Side-chain swaps in a minibinder against a DUF5655 domain

The target is a DUF5655 domain-containing protein from Cytophagales, and the sequence used here may be a single domain of it. The binder is a helical miniprotein of 68 residues. Every structure and binding effect described below comes from prediction rather than measurement.

Target sequence: MTTVLDGFLNIIKEYTIIQDREDHKIRENKIKIIFSDSTILEATEIEIFSLKKRKYSYQWMDSNFQLLIRWDNALHHKHISSFPHHKHISDEKNIFDSHDISLKEVLEAISAKIKSQSAPPYST

Starting binder: MTESDRNTGQAFASWVRMEREAQGLSDAEFQEALSAYASEVEDEEFDAITAAIREALGEPDMPLRRIR

Predicted structure:
């Protein structure tokens, strides 16, 4: 999990490893990342190897812990075309299609949003 | 109970917590996954893992079914 962060150190202020558990049956990783704009990502990945499936939740929040975007594959929204993969934007009830997203892709999306906030008004 | 059994129970408990945070108390897919896992392990291991799940969640009466 932390190896992917090396490509994003320019936007990461600090990170804390909350859980790093692995044995021959399972892998569980949880990390908290604080970005240069003071927004926060809580990233959780769980694998139970015999099930051959990864469960994930990537929750991006502002400095007051208000939801910006959460990407997860919890099995609650069976009516969307990307089920079980979905994201919530600004509100738990605003649910949109997603894909089997990786932490790297999440960090790329966050990086793009942070950089767009600092772009000049006429930038291309 | 082995350390591996405890780790496996904690991973399942984290899965339950993740599902509950997303949808409240819906856990149907967790129950199906646990049943699939149960078909791959012996009864003693399954009992140890379910005990670990209940302990990690603080729910001593949580229904955890073995369907095989």
């Amino acid at each position: 999990m932390t190896t992917v962060l090396d490509g994003f150190l320019n936007i990461i202020k600090e990170y804390t490893i909350i859980q790093d558990r692995e044995d021959h049956k399972i892998r569980e990783n949880k990390i908290k990342i604080i970005f240069s704009d003071s927004t926060i990502l809580e990233a959780t990945e769980i694998e139970i190897f015999s099930l051959k499936k990864r469960k994930y939740s990537y929750q991006w929040m502002d400095s007051n812990f208000q939801l910006l975007i959460r990407w997860d594959n919890a099995l609650h929204h069976k009516h969307i075309s990307s089920f079980p993969h979905h994201k919530h934007i600004s509100d738990e009830k605003n649910i949109f299609d997603s894909h089997d997203i990786s932490l790297k892709e999440v960090l790329e999306a966050i990086s793009a949003k942070i950089k767009s906030q600092s772009a000049p008004p006429y930038s291309t | 109970m082995t350390e591996s059994d405890r780790n496996t129970g904690q991973a399942f408990a984290s899965w339950v917590r993740m599902e509950r945070e997303a949808q409240g108390l819906s856990d149907a897919e967790f129950q199906e996954a646990l049943s699939a896992y149960a078909s791959e392990v012996e009864d003693e291991e399954f009992d140890a893992i379910t005990a670990a799940i209940r302990e990690a969640l603080g729910e001593p009466d949580m229904p955890l079914r073995r369907i095989r």

The site lies mainly on the target's strands, where the nonpolar I26, I46 and I48 sit among charged residues such as R21, D23, E28, K53 and K55. Helical L51 and a loop carrying A74, L75 and H76 border this surface. The starting binder lays its first helix across the strands, with smaller contacts from its second and third helices. Each round makes one swap in the current lead, the best design so far, and compares the variant with it.

Round 1. M18L changes a first-helix methionine that rests against the target's T44, I46, K55, Y56 and S57. The variant's predicted affinity stays about level with that of the current lead, which is retained. Leucine keeps these contacts except the one with Y56, suggesting that another nonpolar side chain of similar size can fill much the same space.

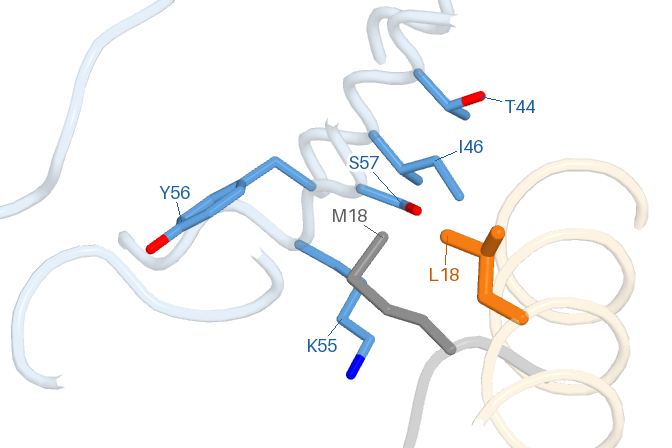
M18L beside target T44, I46, K55, Y56 and S57, with the old side chain gray, the new one orange and target residues blue, as in all the close-ups. Here and below, any dashes link polar atoms that lie close in one sampled model; the discussion ignores those that don't recur across predictions.

Round 2. N7Q lengthens a first-helix asparagine that lies against the target's R21 and I26 and hydrogen-bonds to its D23. I'd call the swap a loss for predicted binding, and it is dropped. The variant cannot be placed reliably on the target, so its contacts are unknown. The extra methylene may carry the amide beyond the spot where it meets D23.

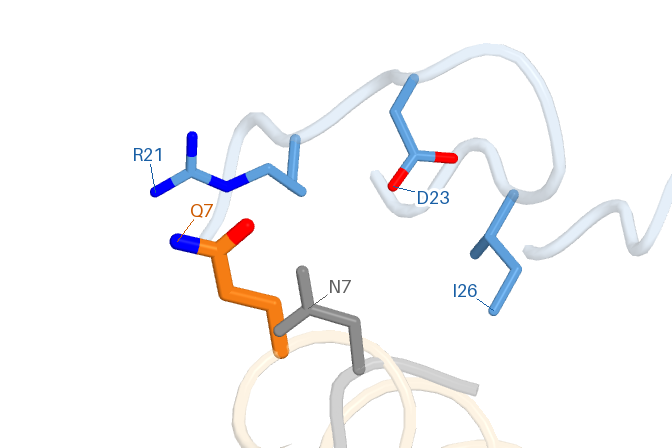
N7Q with target R21, D23 and I26.

Round 3. W15Q replaces the first-helix tryptophan that contacts the target's I48 and K55. After the swap, the binder is expected to bind about as before, and the lead is unchanged. The pose shifts, however. Q15 hydrogen-bonds to target S57, binder E40 forms a salt bridge with target K55, and binder S4 meets target K25. Meanwhile, binder N7 and A11 leave target I26, and binder Q10 loses its packing with target R21. The gains plausibly offset the losses, so the tie need not mean that tryptophan contributes little.

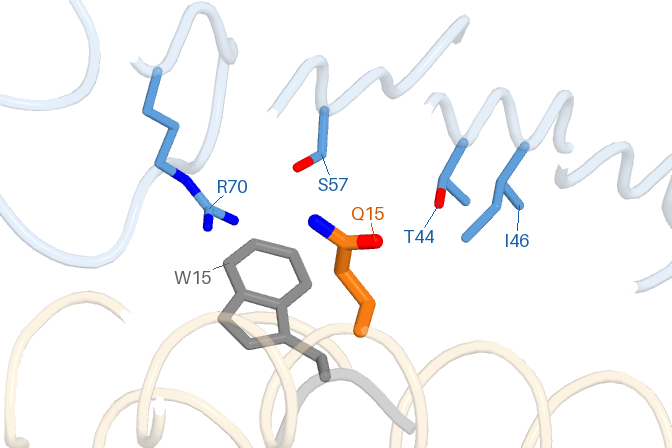
W15Q with target T44, I46, S57 and R70, the old binder overlaid on the new pose.

Round 4. Q23S shortens a first-helix glutamine that only grazes the target's A74 and H76. In this model, the swap appears to leave the binder worse at binding, and it is set aside. No dependable pose emerges. Serine may be too short to reach the target's loop, though so faint an original contact explains little.

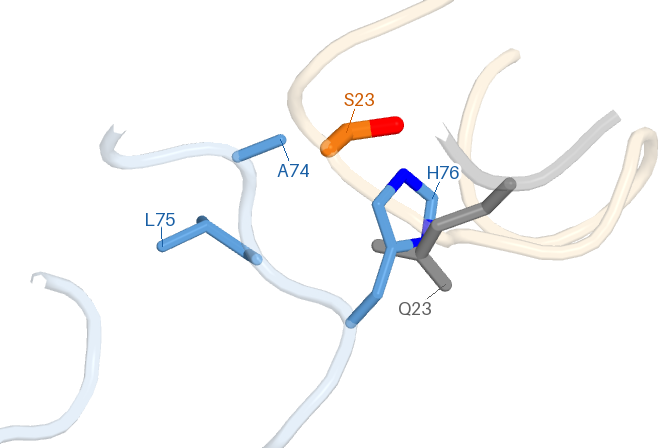
Q23S with target A74, L75 and H76, the variant overlaid on the earlier pose.

Round 5. A36W puts a large ring on the second helix, where alanine just brushes the target's L51. Computed engagement of the target is comparable to that of the current lead, which stays. W36 reaches target K78, but binder E29 loses target L75 and binder Y37 loses target I48. The added bulk seems to trade contacts without a net gain.

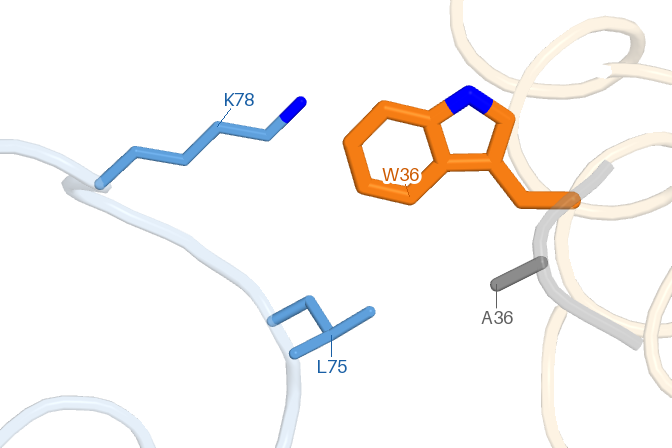
A36W with target L75 and K78, the old binder overlaid on the new pose.

Round 6. N7E places an acid at the binder asparagine that touches the target's R21 and I26 and bonds to its D23. Predicted binding deteriorates, so asparagine remains. The variant's placement is uncertain. A carboxylate could be repelled by D23, but neutral glutamine also loses ground here, making extra length the simpler shared explanation.

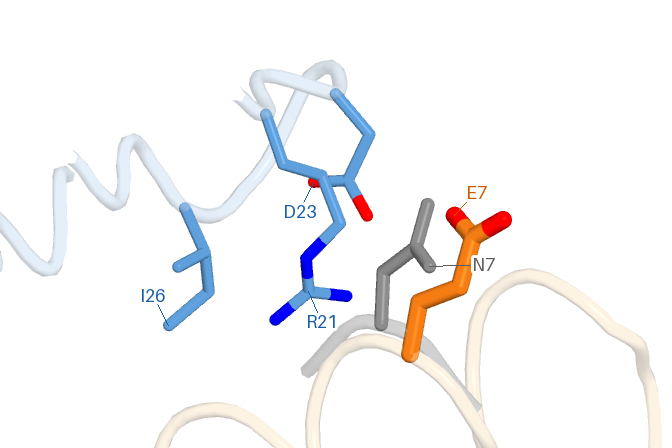
N7E with target R21, D23 and I26.

Round 7. Q10N shortens a first-helix glutamine that both lies along the target's R21 and hydrogen-bonds to it. The variant's predicted affinity sinks below that of the current lead, and the swap is discarded. The model offers no trustworthy pose. Since the amide is preserved, the likely problem is reach.

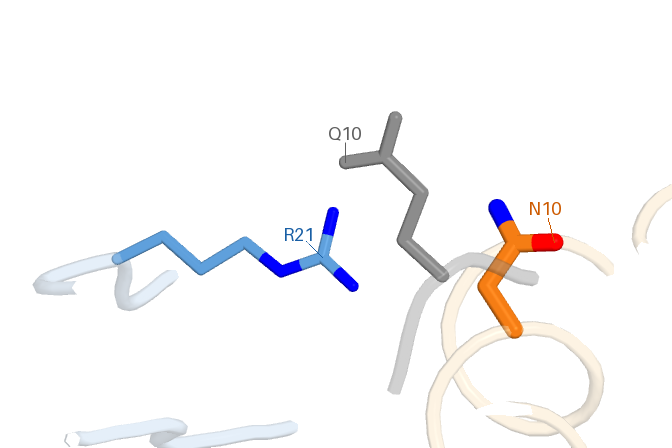
Q10N with target R21.

Round 8. Y37Q exchanges a second-helix tyrosine, which leans on the target's I48, for a slimmer polar side chain. I'd call it a winner for predicted binding, and the variant becomes the current lead. Q37 itself only skims target L51. Elsewhere, binder W15 gains target R54, binder E19 settles against target K55 and binder E40 meets target L51, while binder E29 loses target L75. Removing the ring may let the helices seat more closely, so that the benefit comes through other residues.

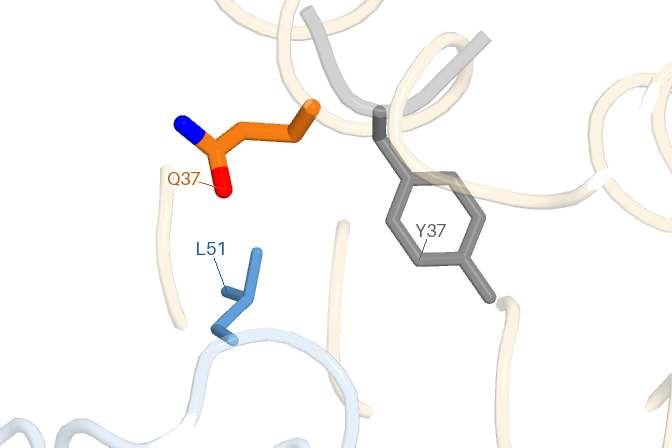
Y37Q with target L51, the old binder overlaid on the new pose.

Round 9. E3K reverses a charge near the start of the first helix, where glutamate makes only marginal contact with the target's D23. After the swap, the binder is predicted to bind more loosely, and E3 is kept. No reliable pose is found, and the contacts do not explain the loss, since lysine might be expected to suit a nearby aspartate. One possibility is that an acid better stabilizes the helix's amino end.

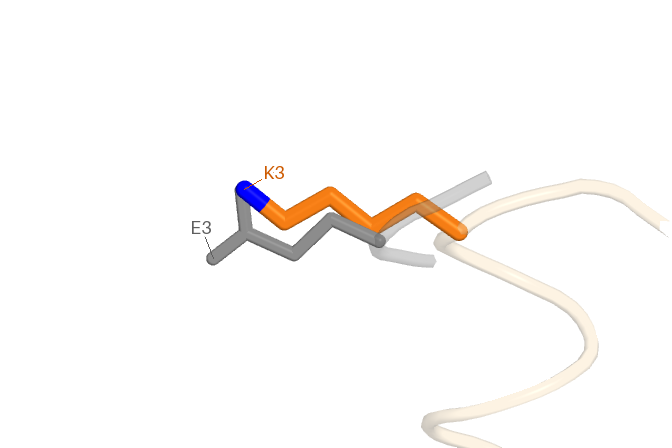
E3K, with no target residue close enough to be drawn.

Round 10. M18R introduces a positive charge where the binder's methionine covers the target's T44, I46, K55, Y56 and S57. In this model, the binder appears far worse at binding, and the swap is rejected. Its position on the target is unresolved. Given that leucine is tolerated, the likely cost is forcing a long, charged side chain against nonpolar I46 and next to positive K55.

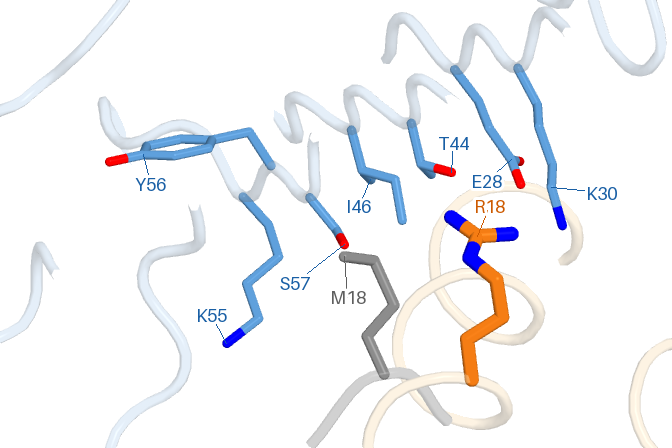
M18R with target E28, K30, T44, I46, K55, Y56 and S57, the variant overlaid on the earlier pose.

Round 11. V41F enlarges a binder loop residue that has no consistent contact with the target. Computed engagement is about the same, and the lead keeps valine. F41 reaches target I48 and L51, and binder E19 and A22 gain contacts with target H76. In exchange, binder W15 loses target R54, E19 loses its packing with target K55, and binder Q23 comes away from H76. The new nonpolar contact is apparently balanced by these rearrangements.

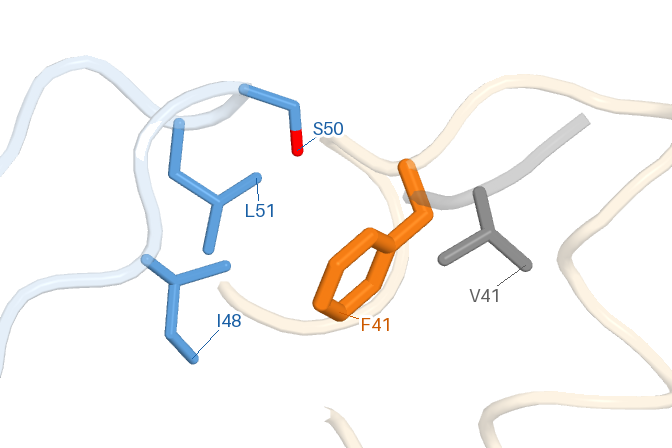
V41F with target I48, S50 and L51.

Round 12. A11E replaces a first-helix alanine nestled against the target's I26 and I48. Predicted binding deteriorates sharply, and the swap goes no further. The variant has no credible pose. Glutamate probably needs more room than this close approach allows, and burying its charge between isoleucines would add to the cost.

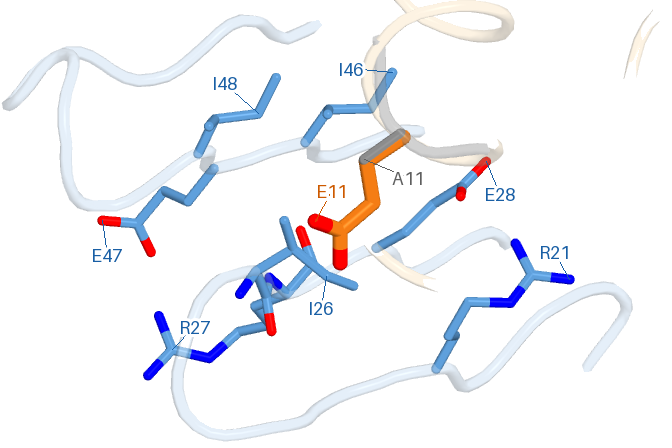
A11E with target R21, I26, R27, E28, I46, E47 and I48, the variant overlaid on the earlier pose.

Round 13. Q10S trims the binder glutamine that, in the current lead, lies against the target's R21. The variant's predicted affinity falls far below the lead's, so glutamine stays. The model cannot settle on a pose. Together with the asparagine result, this suggests that position 10 needs enough length to meet the arginine, and that polarity alone is insufficient.

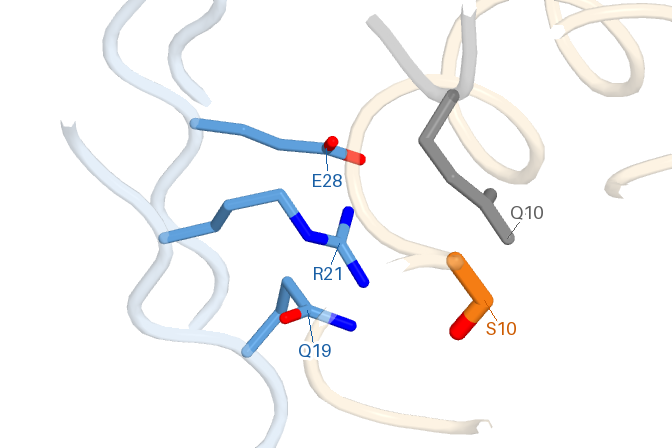
Q10S with target Q19, R21 and E28, the variant overlaid on the earlier pose.

Round 14. Q37S shrinks the second-helix glutamine that lightly touches the target's L51. I'd count it as a loss for predicted binding, and it is not carried forward. S37 contacts target K53 and binder L25 reaches target L75, but binder W15 loses target R54, and binder M18 and E19 lose their packing with target K55. If tyrosine is too bulky here, serine may be too small to keep the helices well seated.

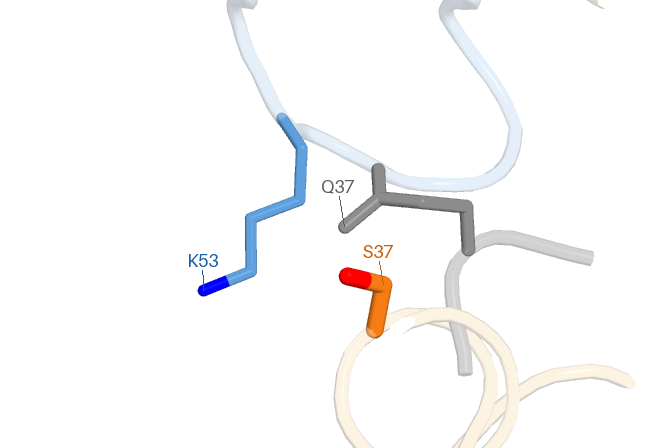
Q37S with target K53, the old binder overlaid on the new pose.

Round 15. Q23N removes one methylene from the binder glutamine that now rests against the target's H76. After the swap, the binder is expected to bind more tightly, and this variant, which also carries Q37, becomes the current lead. N23 hydrogen-bonds to H76. Asparagine seems to hold its polar group at a suitable distance, where glutamine is somewhat long and serine probably too short.

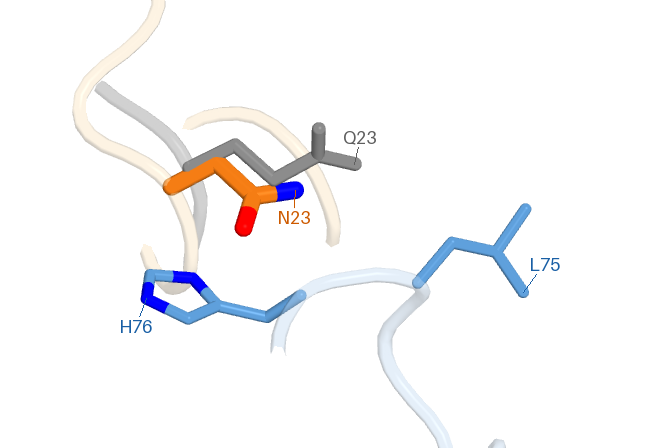
Q23N with target L75 and H76.

Round 16. W15K replaces the binder tryptophan, which in this lead spans the target's I46, I48, K53, R54 and K55. In this model, the swap appears to leave the binder much worse at binding, and it is dropped. No pose can be trusted. Lysine gives up the broad ring and brings positive charge to an already basic patch. Neutral glutamine is tolerated in round 3, albeit in an earlier lead and a shifted pose, so the charge may be the greater problem.

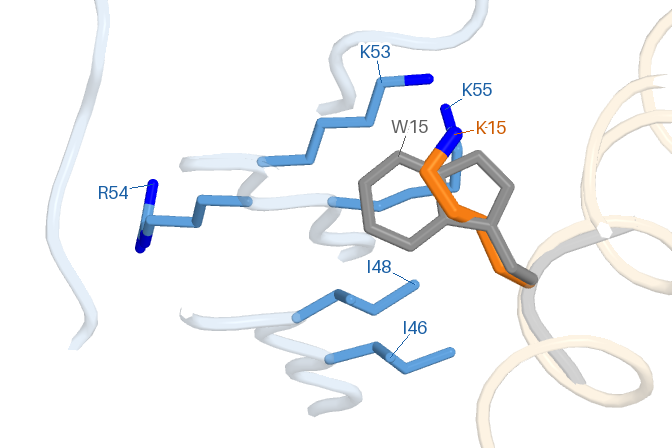
W15K with target I46, I48, K53, R54 and K55, the variant overlaid on the earlier pose.

Round 17. Q37L makes binder position 37 nonpolar, replacing a glutamine that in the current lead hydrogen-bonds to the target's K53. Computed engagement is greatly improved, and the variant takes over as the lead. L37 sits against target I48 and K53. Leucine is close to glutamine in size, so it plausibly keeps a fit that tyrosine and serine miss, while burying nonpolar surface that is worth more than the lost hydrogen bond.

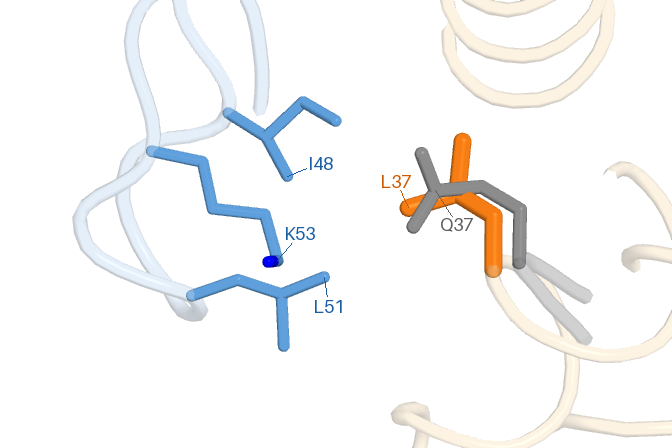
Q37L with target I48, L51 and K53.

Round 18. A11L adds nonpolar bulk to the binder alanine that touches the target's I26. Predicted binding deteriorates steeply, and alanine is retained. The variant cannot be positioned with confidence. Leucine suits isoleucine chemically, yet it suffers a large loss just as glutamate does, which points to lack of space as the common cause.

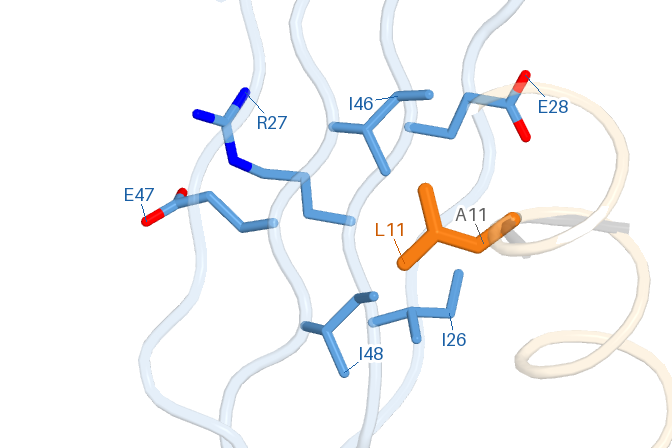
A11L with target I26, R27, E28, I46, E47 and I48, the variant overlaid on the earlier pose.

The best design overall is the lead from round 17. It differs from the start by Q23N and Y37L, the latter reached by way of glutamine. It is predicted to bind far better than the starting binder, and its interface is modelled with confidence.

Final binder: MTESDRNTGQAFASWVRMEREANGLSDAEFQEALSALASEVEDEEFDAITAAIREALGEPDMPLRRIR

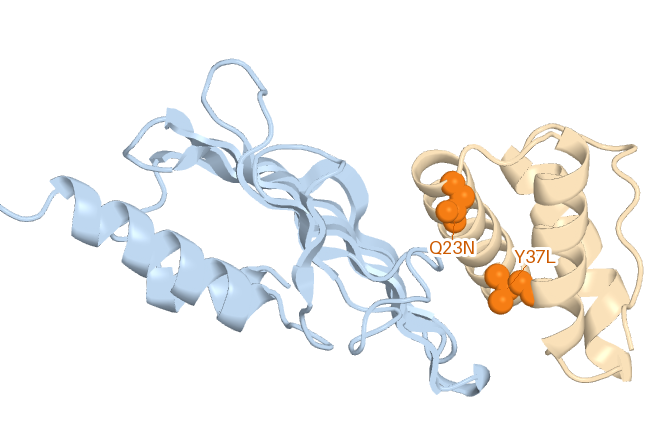
The whole final complex, with the target pale blue, the binder pale orange and the side chains that differ from the start shown as orange spheres.

The predictions favor a binder that covers the target's strand isoleucines with carefully sized nonpolar side chains. Binder position 11 needs to stay as small as alanine against target I26. Position 18 takes methionine or leucine over target I46, and position 37 does best with leucine against target I48 and K53. Tryptophan at 15 spans the isoleucines and the neighboring basic residues, although glutamine can match it in an earlier design with a shifted pose.

Around this core, the predictions favor polar side chains of particular lengths: asparagine at binder position 7 for target D23, glutamine at 10 for target R21, and asparagine at 23 for target H76. The final model also has binder F12 against target I48, hydrogen bonds from binder S4 and S14 to target D23 and E28, and salt bridges from binder E19, E40 and E45 to target K55, K53 and K25, respectively. No swap tests these positions directly.

The changes to avoid, by these predictions, are positive charge at binder positions 3, 15 and 18, added bulk at 11, a longer side chain at 7, a shorter one at 10, and serine at 23 or 37. Large rings at 36 and 41 make new contacts but bring no predicted gain, apparently because others are lost in exchange.